Substitutions in a minibinder designed against ENY2

The target is the metazoan transcription and mRNA export factor ENY2.

Target sequence: MADYGSDKKSRDNQMRSAINQQLVETGEREKLKELLRVRLAECGWRDQLKQLCKEIVRERGLEHVSVDDLVQDITPKARQLVPDTVKKELLQKIRNFLAQQANV

Starting minibinder, 86 residues: MEEREEREERRRRIREVIRKMKEAFEAAESEGGGDGFFSFLVAAIIAEVFLEESGLSFAEVYEEADGEDAEVVWPLLKLYLLFEED

A model of the two together, with the target as the first chain:
Amino acid sequence: MADYGSDKKSRDNQMRSAINQQLVETGEREKLKELLRVRLAECGWRDQLKQLCKEIVRERGLEHVSVDDLVQDITPKARQLVPDTVKKELLQKIRNFLAQQANV
Amino acid sequence: MEEREEREERRRRIREVIRKMKEAFEAAESEGGGDGFFSFLVAAIIAEVFLEESGLSFAEVYEEADGEDAEVVWPLLKLYLLFEED
Repeated sequence: MADYGSDKKSRDNQMRSAINQQLVETGEREKLKELLRVRLAECGWRDQLKQLCKEIVRERGLEHVSVDDLVQDITPKARQLVPDTVKKELLQKIRNFLAQQANV
Repeated sequence: MEEREEREERRRRIREVIRKMKEAFEAAESEGGGDGFFSFLVAAIIAEVFLEESGLSFAEVYEEADGEDAEVVWPLLKLYLLFEED
């Protein structure tokens, strides 16, 4: 039972895990988290998402709203509300970080 | 007597909000595996909305949180406070 596709996914997962580990060990993940938080606060993302959440909670009622459904409904919209400029900035910093690690 | 019943009802509401906050973070972690911090931010906003819609303040929830709840609620509310740093 040779599963080439499964091997590729396993190696991709191992690479992602290794990159995440480097980000954590160097403190770069904490810098990226702070950058994301600041940029989202600056662009009004928090307020937009809060308003969306409030509308859903008020429509269904606080006692009737399902947490799982709310998270599933909100999370894709939260990703869409992130400005492309924020996404590009984060990606650029990750690319720069990885380039610096490769020169070591 | 009535004050005692109102205090007990308020505590029940606070614990319900804490429970929903915990559920939101658990659901977000389950969904966001590789994007844990982003999912954490989403869950914090959902928890903030539950807090606001219930008519409770951060201080009320913080005072009512105990041992195990504090270990779950405290990091969530710390992130909530970071959004309020303006």

Every structure and every effect on binding described here comes from computation, not experiment.

Round 1 makes the substitution E84D in the binder's C-terminal loop, where Glu84 grazes target Arg46. The change is predicted to be neutral for binding, so the starting design remains the parent, meaning the best design so far. Asp84 has no steady target contact, which suggests that the glutamate's light touch contributes little.

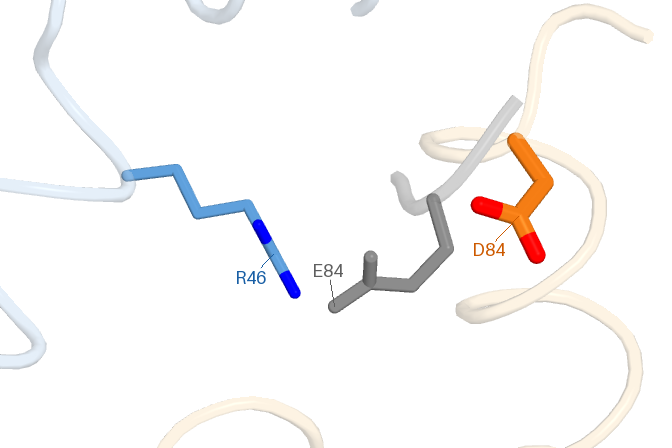
E84D near target Arg46, with the old side chain in gray, the new one in orange and the target in blue. The close-ups each come from a single predicted structure, whose polar contacts are dashed; the text goes by what most predictions agree on, which may be fewer bonds.

Round 2 makes F38Y in binder helix 2, where Phe38 sits against target Trp45, Ala78, Arg79 and Val82. Against the parent, the variant is expected to bind more weakly, and it is set aside. No reliable model of the complex emerges. Tyrosine adds only a hydroxyl, so this largely nonpolar pocket may lack the room or the hydrogen-bond partner for it.

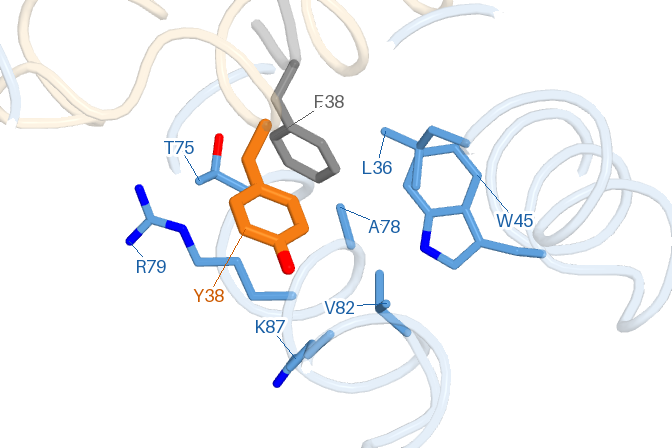
F38Y among target Leu36, Trp45, Thr75, Ala78, Arg79 and Val82.

Round 3 makes E85F at a binder loop residue with no steady target contact. On evaluation, this binder is predicted to bind about as strongly as the parent, which stays. Phe85 finds no lasting partner either, so the ring probably buries no useful surface.

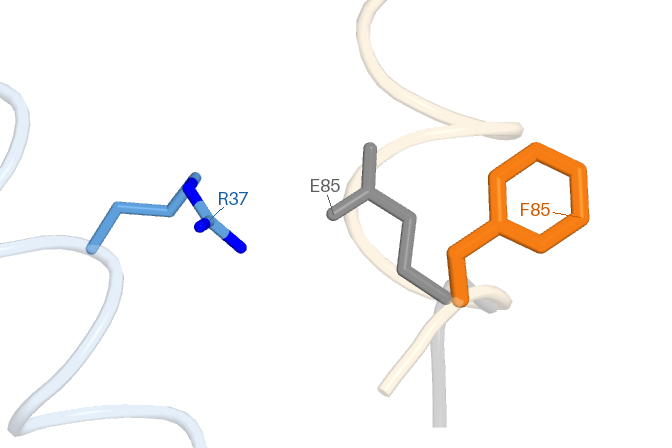
E85F shown with target Arg37.

Round 4 combines I45L and E48R in helix 2. Binder Ile45 lies against target Trp45, Arg46, Leu49 and Lys50, while binder Glu48 forms salt bridges with that arginine and lysine. As a result of the pair, predicted affinity is lost, and neither is kept. The variant cannot be placed with confidence. Leucine may fit less well than a side chain branched next to the backbone, and arginine cannot make the glutamate's salt bridges, but the cost of each substitution alone is unknown.

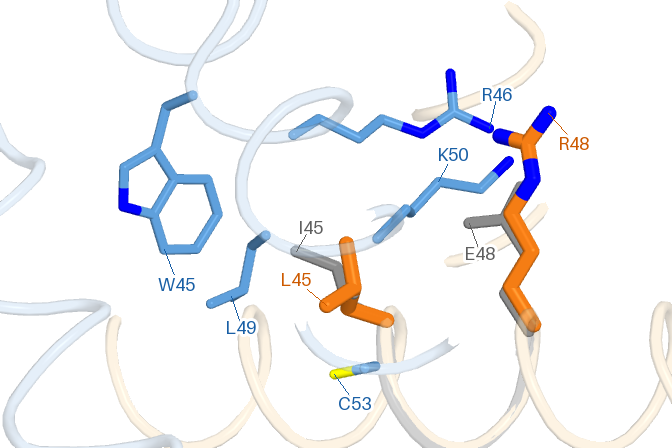
I45L and E48R, with the variant laid onto the earlier design's pose, near target Trp45, Arg46, Leu49 and Lys50.

Round 5 makes V49M in helix 2, where binder Val49 rests on target Lys50, Cys53 and Lys54. The change is computed to hurt binding, and valine stays. The bound arrangement is uncertain, but a long, flexible methionine plausibly crowds a spot where compact valine lets the helices lie close.

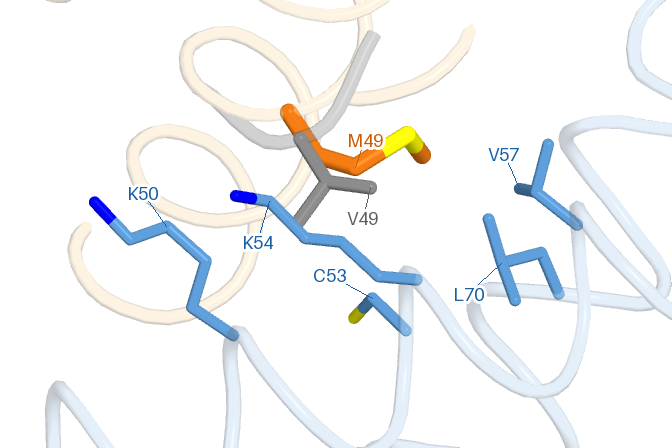
V49M beside target Lys50, Cys53, Lys54 and Val57.

Round 6 pairs K20V with A24I in helix 1. Binder Lys20 leans on target Val67, and binder Ala24 just reaches target Val67 and Val71. Variant and parent are predicted to bind about the same, so the parent stands. Ile24 now presses against target Val67 while Val20 only brushes it, and a gain at one position may offset a loss at the other.

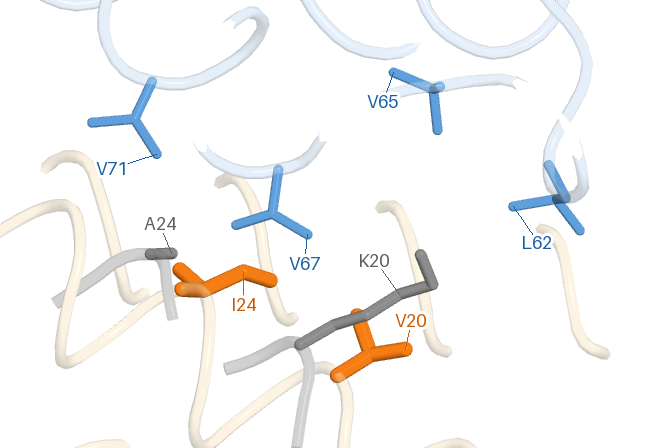
K20V and A24I with target Leu62, Val65, Val67 and Val71.

Round 7 makes I45V at the binder isoleucine that meets target Trp45, Arg46, Leu49 and Lys50. This binder is predicted to bind more strongly than the parent and replaces it. Val45 still contacts target Trp45, Leu49 and Lys50. Valine keeps isoleucine's branching with one carbon fewer, so it may fill the site with less crowding.

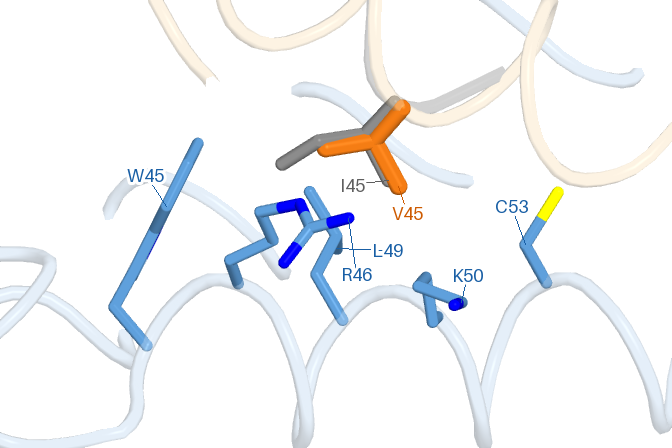
I45V among target Trp45, Arg46, Leu49, Lys50 and Cys53.

Round 8 combines F38A and S54M in helix 2. Binder Phe38 occupies the pocket of target Trp45, Ala78, Arg79 and Val82, whereas binder Ser54 skims target Leu62. With these substitutions, a great deal of predicted affinity is lost, and both are dropped. Modelling gives no dependable pose. Emptying the pocket of its aromatic ring is the likelier cause, although a contribution from Met54 cannot be excluded.

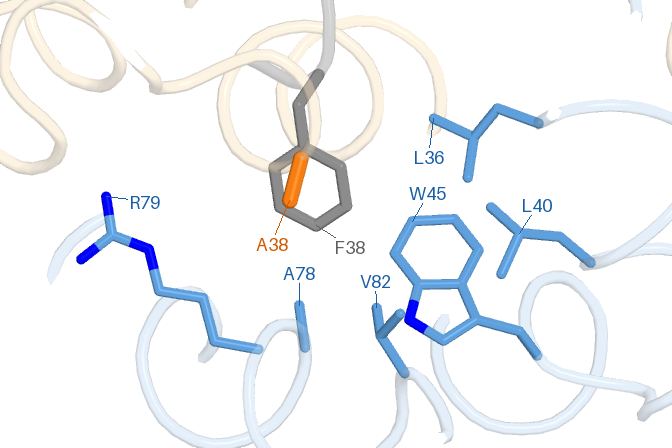
F38A with target Leu36, Leu40, Trp45, Ala78, Arg79 and Val82.

Round 9 makes A24L in helix 1, where binder Ala24 has only glancing contact with target Val67. The change is predicted to help binding and is carried forward. Leu24 settles against that valine; elsewhere, binder Ile46 gains target Cys53, and binder Leu82 gains packing and a backbone hydrogen bond with target Arg37. Leucine probably fills a nonpolar gap, and unlike in round 6, binder Lys20 remains alongside.

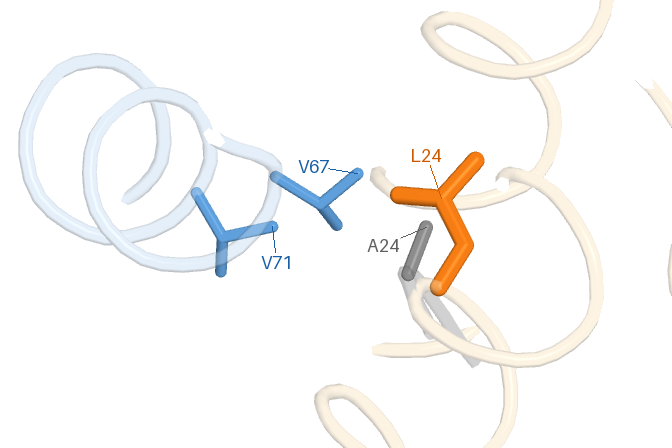
A24L beside target Val67 and Val71.

Round 10 makes E85Y in the loop, where binder Glu85 now lightly touches target Arg37. Compared with the parent, the variant is expected to bind about equally, and it is not adopted. Tyr85 holds no steady contact, again suggesting that a ring has nothing to rest on here.

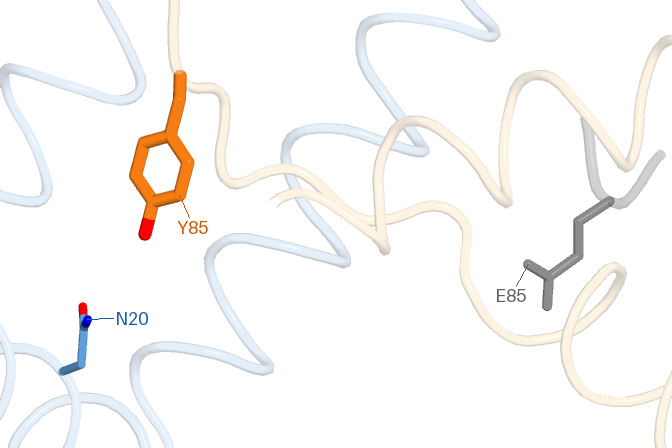
E85Y, with the old binder laid onto the new pose, shown with target Asn20.

Round 11 makes V49L at the binder valine facing target Lys50, Cys53 and Lys54. On evaluation, this binder is predicted to bind far more weakly than the parent and is discarded. There is no trustworthy structure to inspect. Since leucine and methionine are both nonpolar and both larger than valine, limited space is the simplest reading.

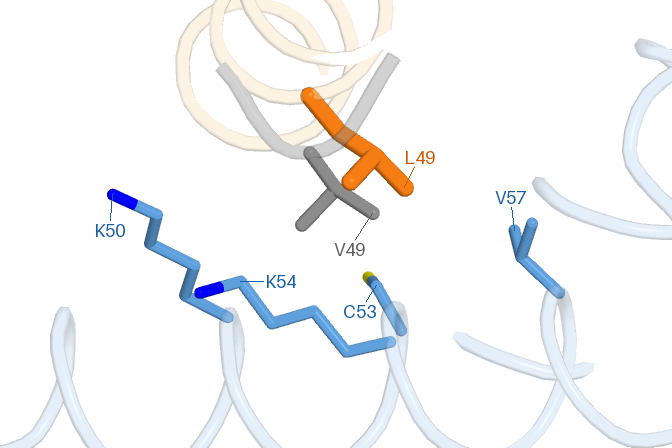
V49L beside target Lys50, Cys53, Lys54 and Val57.

Round 12 introduces G36R and S39M early in helix 2, where neither binder residue steadily contacts the target. As a result, predicted affinity is gained, and both enter the parent. Met39 reaches target Thr75, and binder Phe38 adds target Leu40, while Arg36 has no stable partner. Methionine may extend the buried surface, and replacing glycine may steady the helix, but the two effects are not separated.

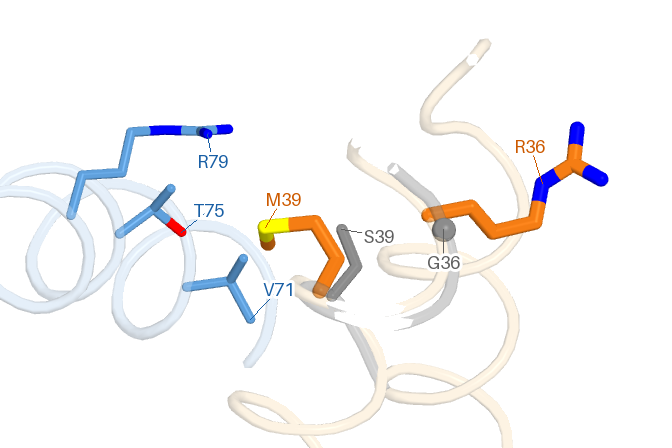
S39M and G36R with target Val71, Thr75 and Arg79.

Round 13 makes E52D in helix 2, where binder Glu52 forms salt bridges with target Lys50 and Lys54. The change is computed to be neutral for binding, and glutamate stays. Asp52 keeps both bridges and also lies against target Lys54. The flexible lysines can presumably follow the carboxylate at either length.

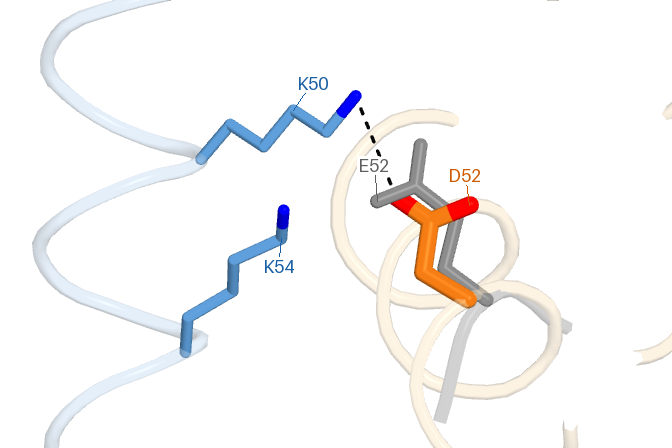
E52D with target Lys50 and Lys54.

Round 14 combines E48K in helix 2 with F83L in helix 4. Binder Glu48 pairs with the charges of target Arg46 and Lys50, and binder Phe83 contacts target Arg37, Ala41 and Arg46. Against the parent, the variant is predicted to bind tighter, and both substitutions are kept. Lys48 gives up the salt bridges and scarcely meets target Lys50. Leu83 sits against target Trp45 and Arg46, binder Tyr80 gains packing and a backbone hydrogen bond with that arginine, and binder Ile46 gains target Val71. A better seating of helix 4 may outweigh whatever the bridges supplied.

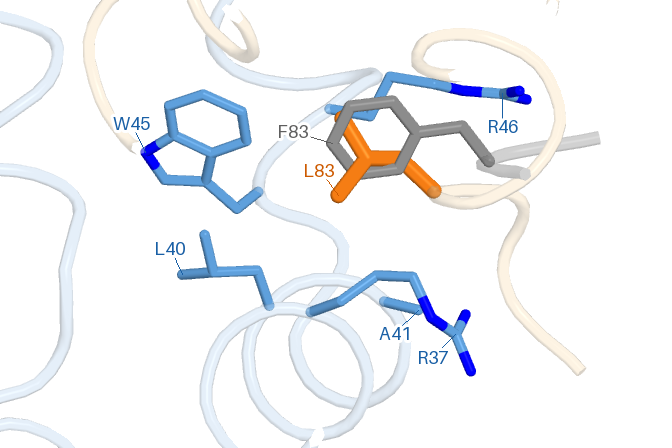
F83L among target Arg37, Leu40, Ala41, Trp45 and Arg46.

Round 15 makes the reversal L83F, replacing the binder leucine that touches target Trp45 and Arg46 while leaving binder Lys48 in place. This binder is predicted to bind more weakly than the parent, so leucine stays. Phe83 spreads across target Arg37, Ala41, Trp45 and Arg46, but binder Tyr80 loses its backbone hydrogen bond to target Arg46 and its packing with target Lys50, and binder Ile46 loses target Val71. The comparison isolates a preference for leucine in this background, probably because the larger ring makes its contacts at the expense of others.

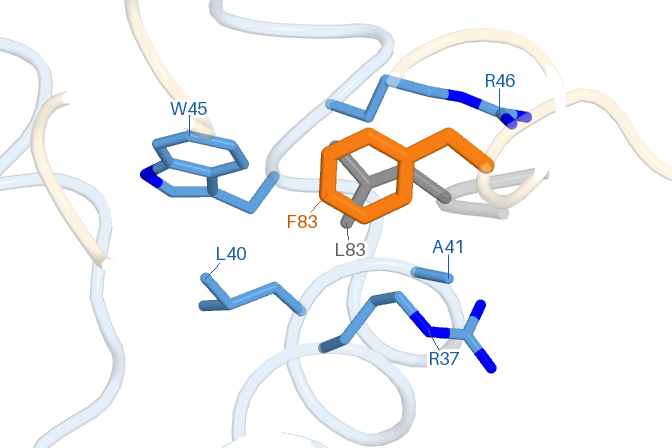
L83F among target Arg37, Leu40, Ala41, Trp45 and Arg46.

Round 16 pairs L83V with E85G. Binder Leu83 rests on target Trp45 and Arg46, and binder Glu85 grazes target Ala41, Glu42 and Gly44. With this pair, modelled affinity is lost, and the parent is retained. Val83 reaches only target Arg46, and Gly85 has no steady contact. Valine seems too short to reach the tryptophan, though glycine may also loosen the loop.

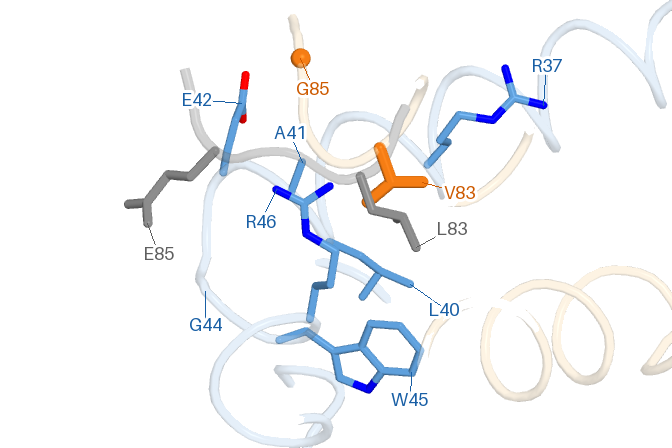
L83V and E85G with target Ala41, Glu42, Gly44, Trp45 and Arg46.

Round 17 makes E23R in helix 1, where binder Glu23 lies against target Val67. The change is expected to be neutral for binding and is not kept. Arg23 makes the same contact, which suggests that the side chain's hydrocarbon portion matters more here than its charge.

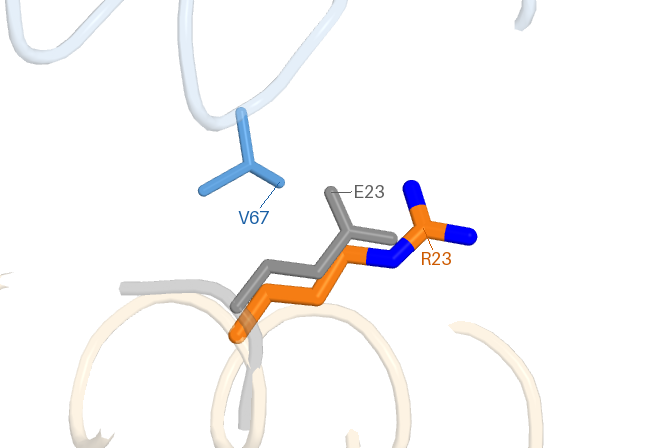
E23R beside target Val67.

Round 18 makes L81N in helix 4, where binder Leu81 has marginal contact with target Arg46. Relative to the parent, the variant is predicted to bind tighter, and it becomes the new parent. Asn81 touches the arginine just as faintly, so the contacts do not explain the gain.

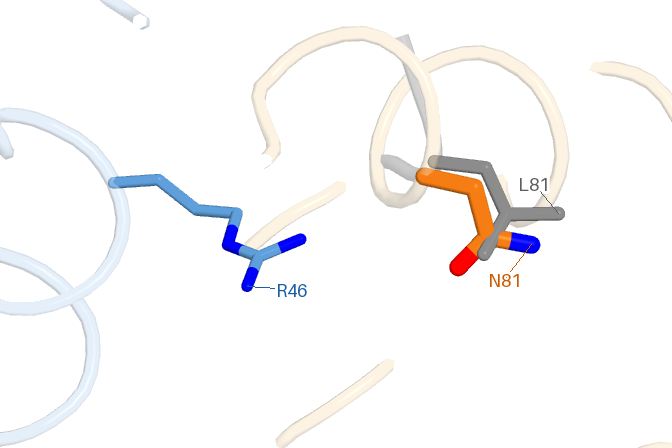
L81N beside target Arg46.

Round 19 combines F50L in helix 2 with E84D in the loop. Binder Phe50 contacts target Leu62, Val67 and Leu70, and binder Glu84 now rests against target Arg46. On evaluation, this binder is predicted to bind about as strongly as the parent, which stays. Leu50 only skims target Val57, Leu62 and Leu70, while Asp84 adds a salt bridge to target Arg46. Looser packing and the new charge pair may cancel, or both may matter little.

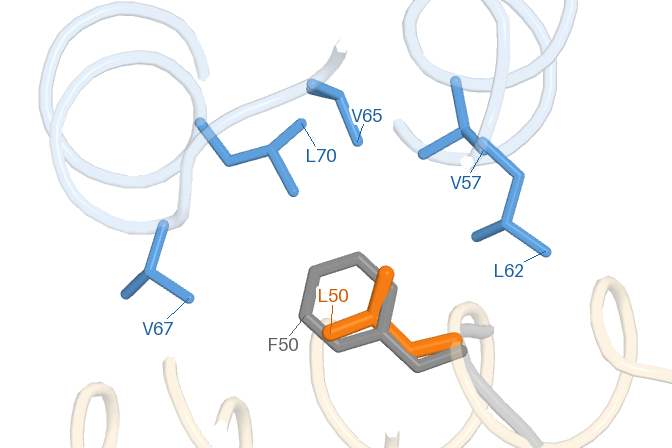
F50L among target Val57, Leu62, Val65, Val67 and Leu70.

The best design overall comes from round 18. It carries A24L, G36R, S39M, I45V, E48K, L81N and F83L, has a confidently modelled interface, and is predicted to bind far better than the starting design.

Final sequence: MEEREEREERRRRIREVIRKMKELFEAAESEGGGDRFFMFLVAAVIAKVFLEESGLSFAEVYEEADGEDAEVVWPLLKLYNLLEED

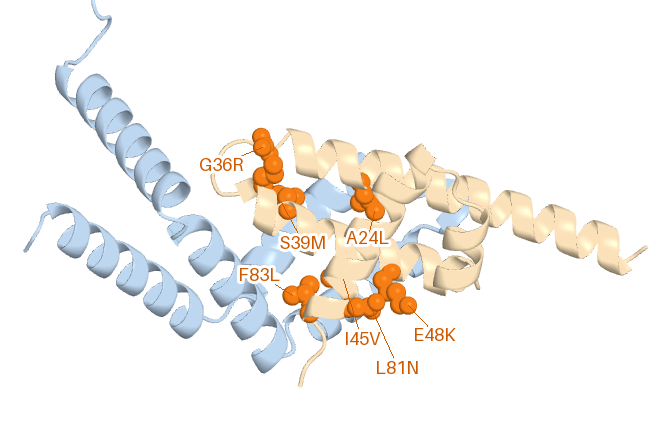
The final complex, with the target in pale blue, the binder in pale orange and side chains that differ from the start as orange spheres.

The predictions favor a binder whose helix 2 presents a closely fitted nonpolar face. They prefer phenylalanine at binder position 38, in the pocket of target Trp45, Ala78, Arg79 and Val82, and compact valines at positions 45 and 49, along the target helix from Trp45 to Val57. Binder Phe37, Leu41, Val42, Ile46 and Phe50 complete this face, though none is varied alone. Around it, the predictions favor binder Leu24 against target Val67, binder Met39 against target Thr75 (tested only together with G36R), and a medium-sized leucine at position 83, which reaches target Trp45 while binder Tyr80 engages target Arg46 and Lys50. Asparagine is preferred to leucine at position 81 for reasons that remain unclear.

Binder Asp35, Glu52 and Glu53 supply acidic partners for target Arg79, Lys50, Lys54 and Arg58, and either acid serves at position 52. Not every salt bridge is needed, since the best design does without those of position 48. The predictions disfavor tyrosine at binder position 38 and probably removal of its ring, leucine or methionine at 49, and phenylalanine or probably valine at 83, as well as I45L combined with E48R. Aromatic residues at loop position 85 and a charge reversal at 23 bring no predicted benefit.